# Substitutions in a nanobody against a Rhizobium XRE family transcriptional regulator

The target is an XRE family transcriptional regulator from Rhizobium: MDAKEIFGWNLRKARIAKGLTQEALALEADVDRAYLGRIERGKENVTINVIEMLSRKLDAPLDKLFQVPPKDEPKPLPLKAGRRPGKRV

Starting nanobody, numbered sequentially rather than by an antibody scheme: QVQLQESGGGLVQAGGSLRLSCAASGITYRDNLMAWYRQTPGKQRERIAIISSGGGTKYVDSVKGRFTISRDDAKNTMYLQMNSLIPEDTAVYYCNLRTFSTGTIEDFWGRGTQVTVSS

Predicted complex (target, then binder):
Amino acid sequence: MDAKEIFGWNLRKARIAKGLTQEALALEADVDRAYLGRIERGKENVTINVIEMLSRKLDAPLDKLFQVPPKDEPKPLPLKAGRRPGKRV
Amino acid sequence: QVQLQESGGGLVQAGGSLRLSCAASGITYRDNLMAWYRQTPGKQRERIAIISSGGGTKYVDSVKGRFTISRDDAKNTMYLQMNSLIPEDTAVYYCNLRTFSTGTIEDFWGRGTQVTVSS
């Protein structure tokens, strides 16, 4: 896995752990959902400023976002489409 | 070059409606956010509505239920339907386009259009 793939993998884990859909995080972070989708798939060369902003929005430390995942770690299950539980954005 | 042109502003009575348009030219990517901002004299520009290329929307509380943002990507045009207008909605309204390409995020702005809501 290269750096983009490591970041994208850990970003997806952190987002799902916060109970956020891609659309919800994208709107909160002022980015397009398709752009966020490419980031999570390791297809974007994101800037350090975008990395820091996403780390802050998810309350996910930078060192955690760059940990190499275990080789056979299963992909986190997608959240159901729709609103985040208990809040509106 | 990317250029944004707002239209549809003007004077309207309280309780009335206006529809703002933002025509964009020079866009080479479809993955973008479009937004409406407004500014009153002496205050910072406030983002009031945002729409993603996938149609997801977000509004500030002061306009929720009254304003509707939409986009027509075939015409490269964004709209703001403004209903139940109140004098506090008086402002210059700006169109914003944020583009996303590999390694680049850019913001583009229109010149603004005045909306005046009379009591």

All structures and binding effects here come from computation, not from experiment.

## Trial 1: S52K + S53H

In the binder's CDR2, S52 grazes target D32, while S53 hydrogen-bonds to it through both backbone and side chain. What happens when both serines become larger residues?

Prediction: The pair is strongly deleterious, leaving no reliable binding pose. Lysine and histidine might seem to suit an aspartate, but the close bonding at binder position 53 may require a small residue.

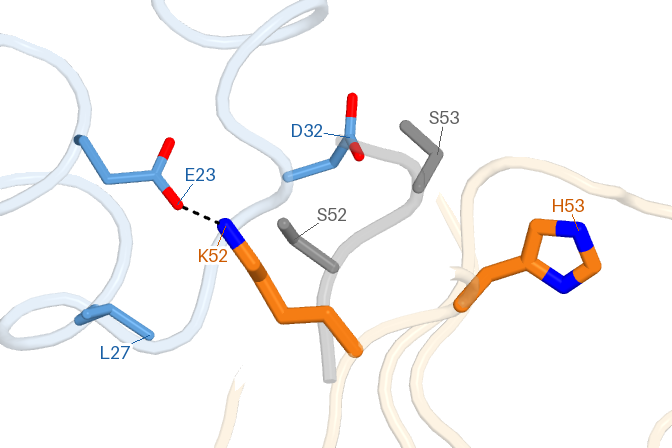
S52K + S53H near target E23, L27 and D32, with old side chains in gray, new ones in orange and target residues in blue. The close-ups each come from a single predicted structure, whose polar contacts are dashed; only those that persist from model to model count as bonds in the text.

## Trial 2: K58M + F100Y

Binder K58, in CDR2, forms a salt bridge with target E28. Binder F100, in CDR3, rests against target V31, D32 and Y35. How does the design respond?

Prediction: A large deleterious effect is expected, with no dependable placement of the binder. Methionine cannot form the salt bridge, and tyrosine adds a hydroxyl that may not fit. Either could be responsible, and the starting design remains the baseline.

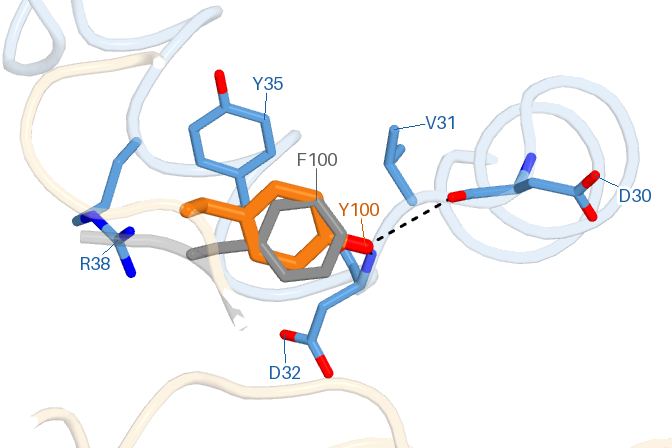
F100Y with target D30, V31, D32, Y35 and R38.

## Trial 3: L33T + R98K

Binder L33, in CDR1, lies against the target's D30–V31–D32 loop, and binder R98, in CDR3, hydrogen-bonds to the D30 backbone. What follows from changing both?

Prediction: The combination is highly deleterious, and the binding mode becomes uncertain. Lysine preserves the charge, whereas threonine offers less nonpolar surface than leucine. That makes L33T the likelier cause, though it is not tested alone.

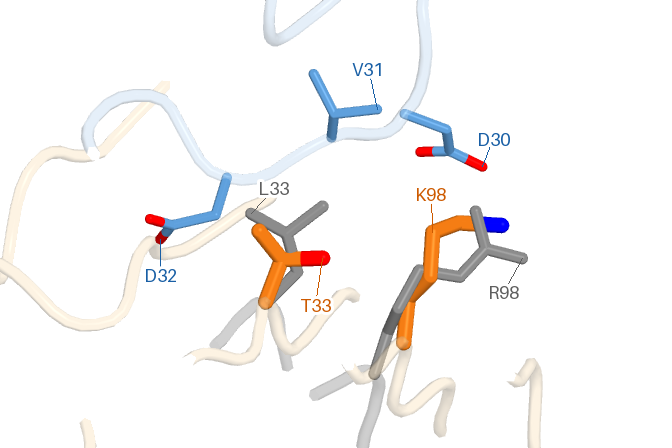
L33T + R98K at target D30, V31 and D32.

## Trial 4: L33F + S101Y

Binder L33 covers target D30 through D32, while S101 in CDR3 only brushes target Y35 and E44. What do two aromatic rings do here?

Prediction: They are strongly deleterious, and no convincing complex forms. Phenylalanine is hydrophobic like leucine, but its shape may not match the target loop. The added bulk of tyrosine could also interfere.

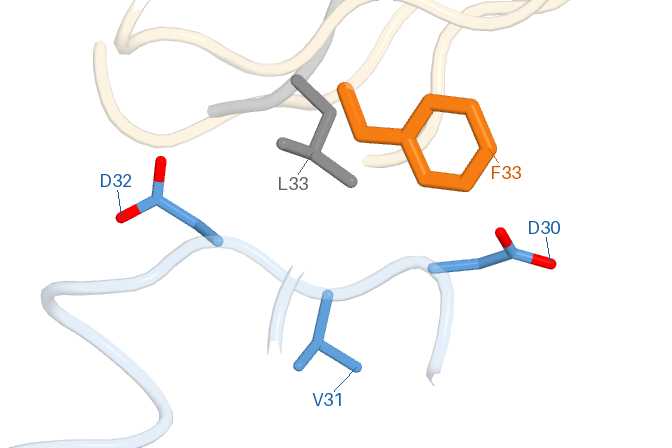
L33F against target D30, V31 and D32.

## Trial 5: S52F + T104G

Binder S52 makes only slight contact with target D32, and T104 in CDR3 has no consistent partner. What is the effect of enlarging one and trimming the other?

Prediction: The pair is beneficial and becomes the baseline. Binder F52 meets L27 on a target helix, and G104 skims target Y35, T47 and V50.

Other contacts rearrange. Binder K58 trades target E28 for a salt bridge with D30 and a hydrogen bond to the L27 backbone. Binder I105 moves from target Y35 to V50, and binder S53 loses its backbone bond to target D32. Covering a leucine with a ring plausibly helps, but glycine may contribute by letting CDR3 resettle.

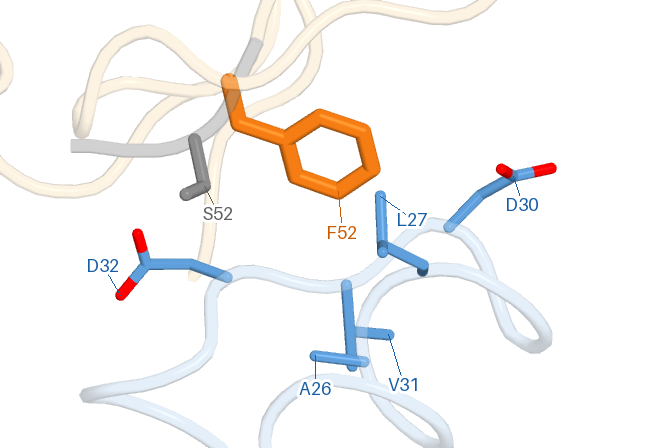
S52F near target A26, L27, D30, V31 and D32.

## Trial 6: D31W + G104M

Binder D31, in CDR1, forms a salt bridge with target R38 while pressing against the like-charged target D32. Binder G104 lightly contacts target Y35, T47 and V50. How do large hydrophobic replacements fare?

Prediction: The effect is severely deleterious, with no trustworthy pose. Tryptophan removes the possible repulsion but also the salt bridge, and either new side chain could crowd the interface.

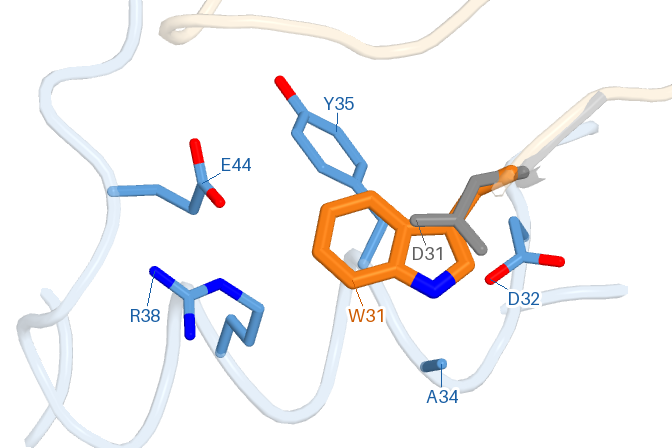
D31W among target D32, A34, Y35, R38 and E44.

## Trial 7: F52P + R98G

Binder F52 leans on target L27, and binder R98 bonds to the backbone of target D30. What do proline and glycine do in their place?

Prediction: Together they are strongly deleterious, and the binder has no well-defined position. The ring and the hydrogen-bonding side chain both disappear, and the new residues may also disturb the binder's backbone.

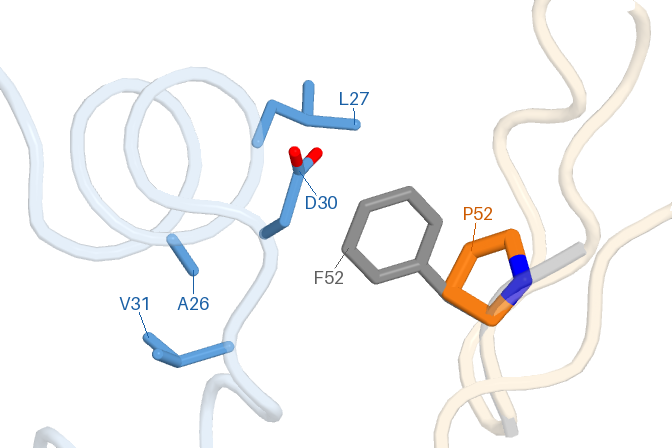
F52P laid onto the baseline pose, near target A26, L27, D30 and V31.

## Trial 8: D31Q + L33N

Binder D31 pairs with target R38 and sits close to target D32, while binder L33 covers the target's D30–D32 loop. How do two neutral amides compare?

Prediction: They are markedly deleterious, leaving the docking uncertain. Glutamine gives up the attraction to arginine, and asparagine, though near leucine in size, is probably a poor partner for target V31.

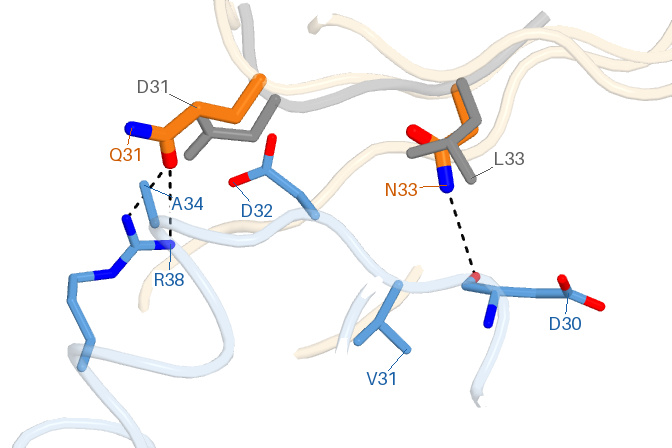
D31Q + L33N with target D30, V31, D32, A34 and R38.

## Trial 9: R98L + F100Y

Binder R98 donates a hydrogen bond to the target D30 backbone, and binder F100 contacts target V31, D32 and Y35. What comes of altering both CDR3 residues?

Prediction: A large deleterious change results, with no credible pose. Leucine's side chain can neither donate that bond nor offset the nearby negative charge. F100Y has now appeared in two deleterious pairs, though never alone.

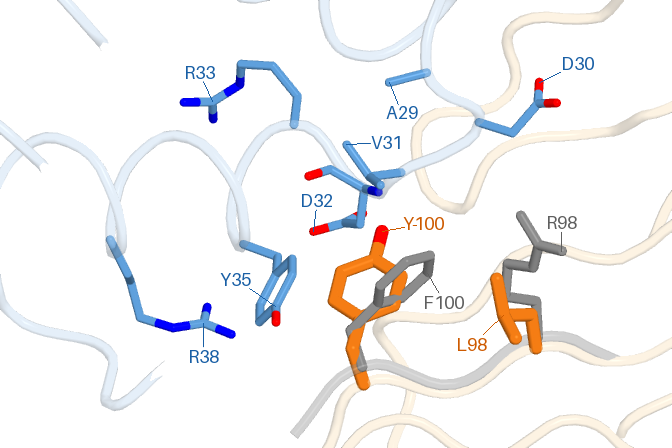
R98L + F100Y laid onto the baseline pose, near target D30, V31, D32 and Y35.

## Trial 10: R98W + S101D

Binder R98 reaches the backbone of target D30, and binder S101 is at the fringe of target Y35 and E44. What do a ring and an acid change?

Prediction: The pair is highly deleterious, and the complex is poorly defined. Removing a positive charge near target D30 and adding a negative one near target E44 probably both work against this acidic surface.

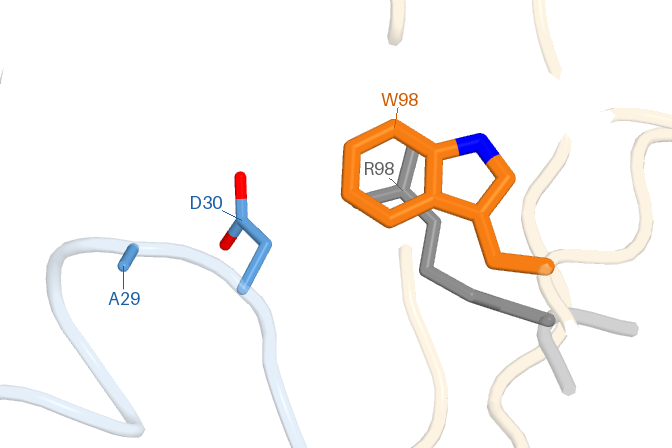
R98W beside target A29 and D30.

## Trial 11: L33M + F100D

Binder L33 and F100 both contact target V31 and D32, with L33 also reaching D30 and F100 reaching Y35. What is expected when both change?

Prediction: The outcome is strongly deleterious, without a reliable pose. Methionine is a fairly mild replacement, so suspicion falls more on aspartate, which removes a ring and puts negative charge near target D32.

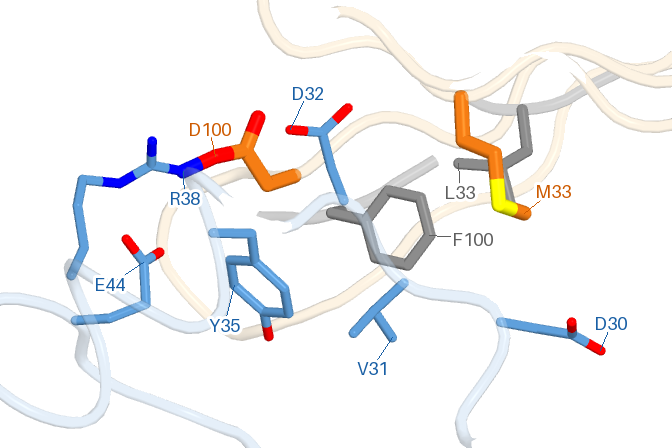
L33M + F100D near target D30, V31, D32 and Y35.

## Trial 12: F100L + I105L

In the binder's CDR3, F100 sits against target V31, D32 and Y35, and I105 against target V50. How does leucine serve at both positions?

Prediction: It is strongly deleterious, and no placement is convincing. Both positions stay hydrophobic, so shape may matter: leucine has neither phenylalanine's flat face nor isoleucine's branch beside the backbone.

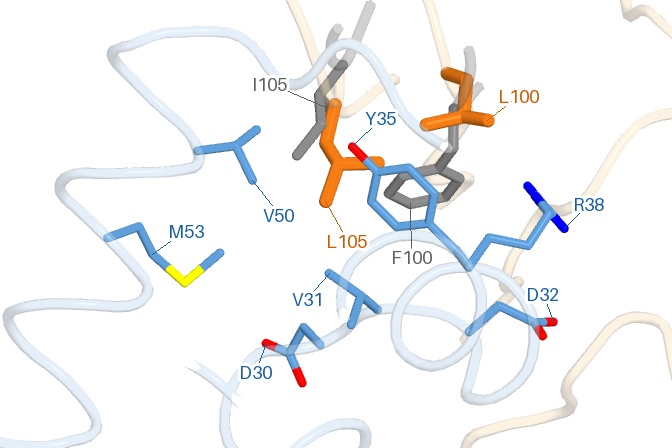
F100L + I105L with target V31, D32, Y35, V50 and M53.

## Trial 13: F52T + F100L

Binder F52 contacts target L27, and binder F100 spans target V31, D32 and Y35. What happens when both rings give way to smaller side chains?

Prediction: The change is deleterious and shifts the pose, so the baseline stays. Binder T52 touches target E23 and L27 and hydrogen-bonds to E23, while binder L100 keeps only target Y35.

The backbones of binder S53 and G56 gain bonds to target D32 and E23, respectively. Binder D31 moves from target D32 to A34, and binder K58 loses its salt bridge with target D30. The new hydrogen bonds apparently do not make up for the lost contacts. Since F100L permits a pose here, it may not fully explain trial 12.

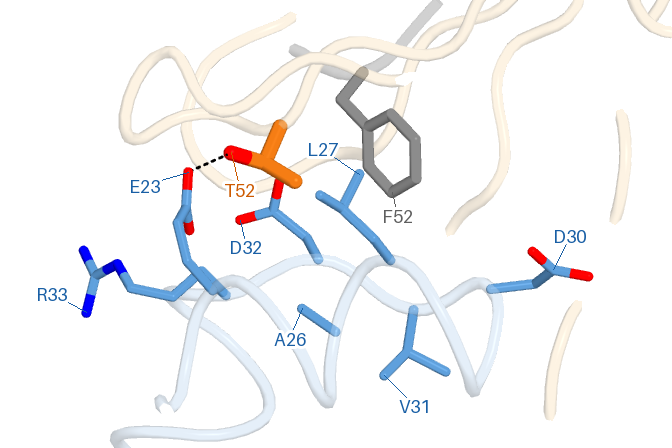
F52T near target E23, A26, L27 and D32.

## Trial 14: I50V + K58F

In the binder's CDR2, I50 is in marginal contact with target D30. Binder K58 lies against target L27, bonds to its backbone and forms a salt bridge with target D30. How do valine and phenylalanine compare?

Prediction: This combination is beneficial and is carried forward as the baseline. Binder V50 and F58 both settle against target L27, and binder F52 extends to target E23 and A26. The binder's framework residue R47 takes over the bond to the target L27 backbone, while binder D31 eases away from target D32.

A hydrophobic cluster around target L27 seems worth more than the lysine's salt bridge, although the credit cannot be divided between the substitutions.

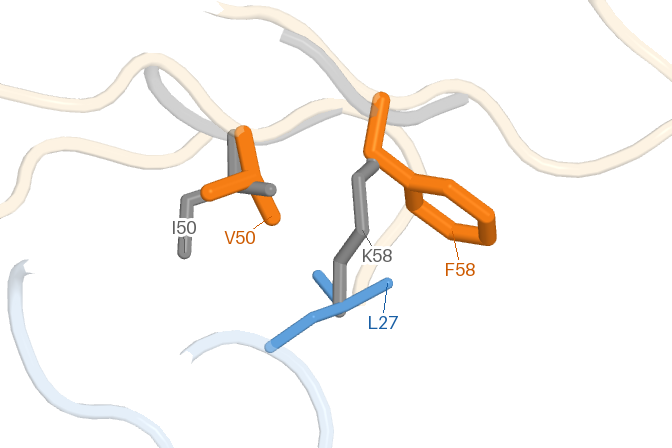
I50V + K58F around target L27, with the old binder laid onto the new pose.

## Trial 15: D31E + L33A

Binder D31 forms a salt bridge with target R38 close to target D32, and binder L33 lies along target D30–D32. What does lengthening one and shortening the other do?

Prediction: The effect is large and deleterious, with no dependable pose. Glutamate retains the charge but changes its reach, and alanine probably leaves a gap over target V31. Five different replacements for binder L33 have now fared badly, each alongside another substitution.

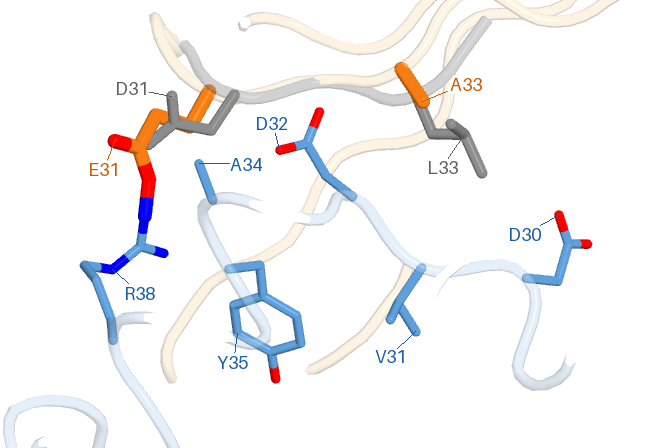
D31E + L33A near target D30, V31, D32 and R38.

## Trial 16: V50T + S53R

Binder V50 touches target L27, and in this baseline binder S53 bonds to target D32 through both backbone and side chain. What do threonine and arginine bring?

Prediction: They are severely deleterious, leaving the binder's position unresolved. Threonine puts a hydroxyl into the hydrophobic cluster. Arginine complements aspartate in charge but, like histidine in trial 1, may be too large for the serine's place.

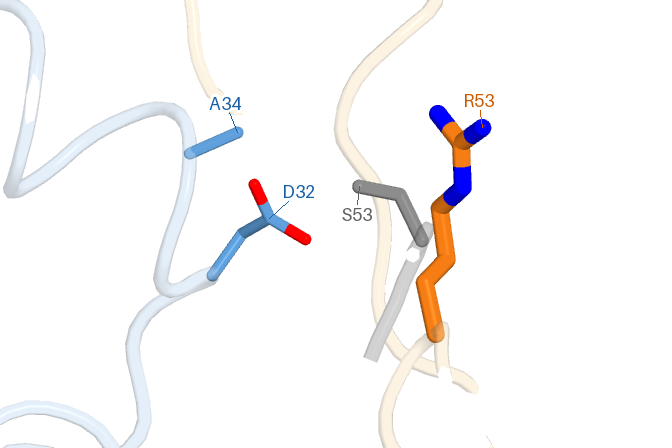
S53R beside target D32 and A34.

## Trial 17: G54S + R98K

Binder G54, in CDR2, has no lasting contact with the target. Binder R98 lies against target D30 and bonds to its backbone. What is the result of these two changes?

Prediction: A beneficial effect makes this the new baseline. Binder S54 just reaches target R33. Binder K98 stays against target D30 and exchanges the backbone bond for a salt bridge, a plausible source of the gain, though serine may help too. R98K also appeared in trial 3, so that loss may reflect L33T or the different baseline.

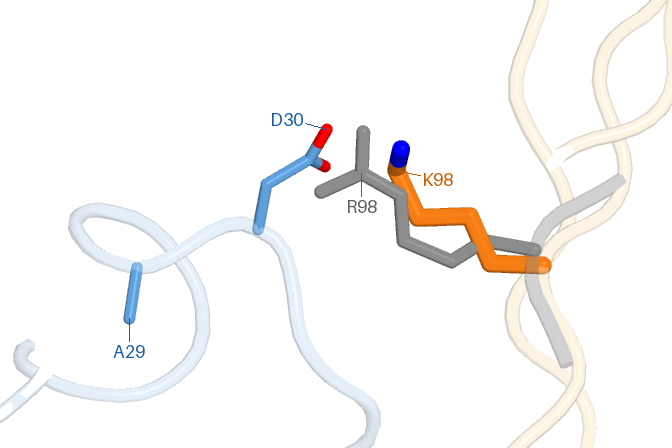
R98K at target A29 and D30.

## Trial 18: F52E + T102G

Binder F52 now contacts target E23, A26, L27, D32 and R33, while T102 in CDR3 grazes target N45 and T47. How do glutamate and glycine perform?

Prediction: The pair is strongly deleterious, and no reliable pose remains. Glutamate replaces a broadly contacting ring with negative charge near target E23 and D32, which seems likelier to matter than the peripheral threonine.

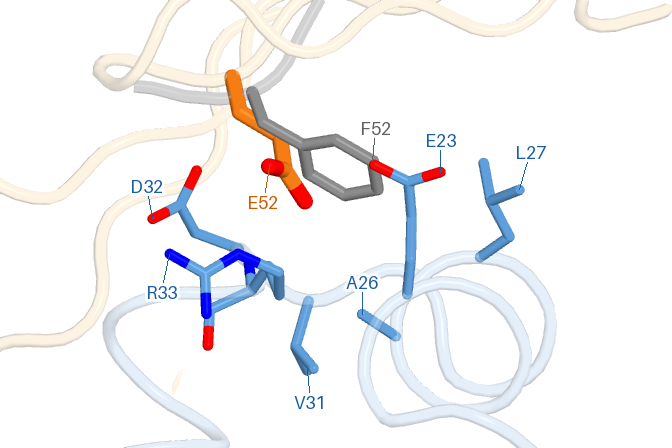
F52E laid onto the baseline pose, near target E23, A26, L27, D32 and R33.

## The final design

The best design comes from trial 17 and carries I50V + S52F + G54S + K58F + R98K + T104G. It has a confidently modelled interface and is predicted to be far better than the start.

Final sequence: QVQLQESGGGLVQAGGSLRLSCAASGITYRDNLMAWYRQTPGKQRERIAVIFSSGGTFYVDSVKGRFTISRDDAKNTMYLQMNSLIPEDTAVYYCNLKTFSTGGIEDFWGRGTQVTVSS

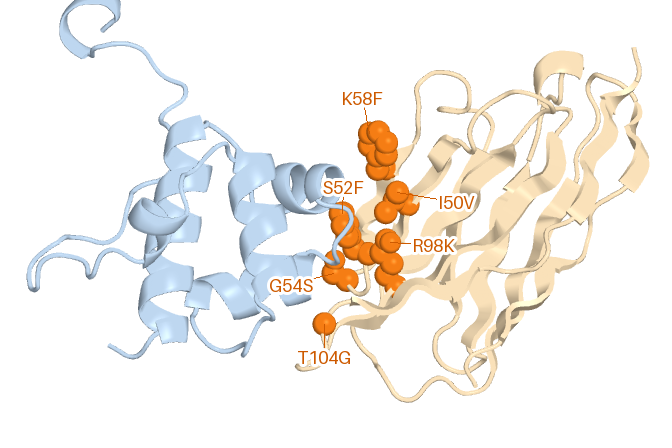
The final complex, with the target in pale blue, the binder in pale orange and side chains that differ from the start as orange spheres.

## What the predictions favor

Because every trial changes two residues, preferences at single positions are inferences.

Around target L27, the predictions favor hydrophobic side chains: binder V50, F52 and F58. Nearer the target's D30–D32 loop, they favor keeping binder L33 and F100, with F100 also meeting target Y35. Binder I105 supplies a further nonpolar contact at target V50.

Polar contacts surround this packing. Target D30 takes salt bridges from binder R47 and K98, target D32 takes hydrogen bonds from the small binder S53, and target R38 pairs with binder D31.

The changes to avoid are bulk at binder position 53, loss of the positive charge at 98 or the aspartate at 31, acids at 52 or 100, and reshaping of L33 or F100, even with another hydrophobic residue. The most promising room for change lies in the CDR2 positions facing target L27.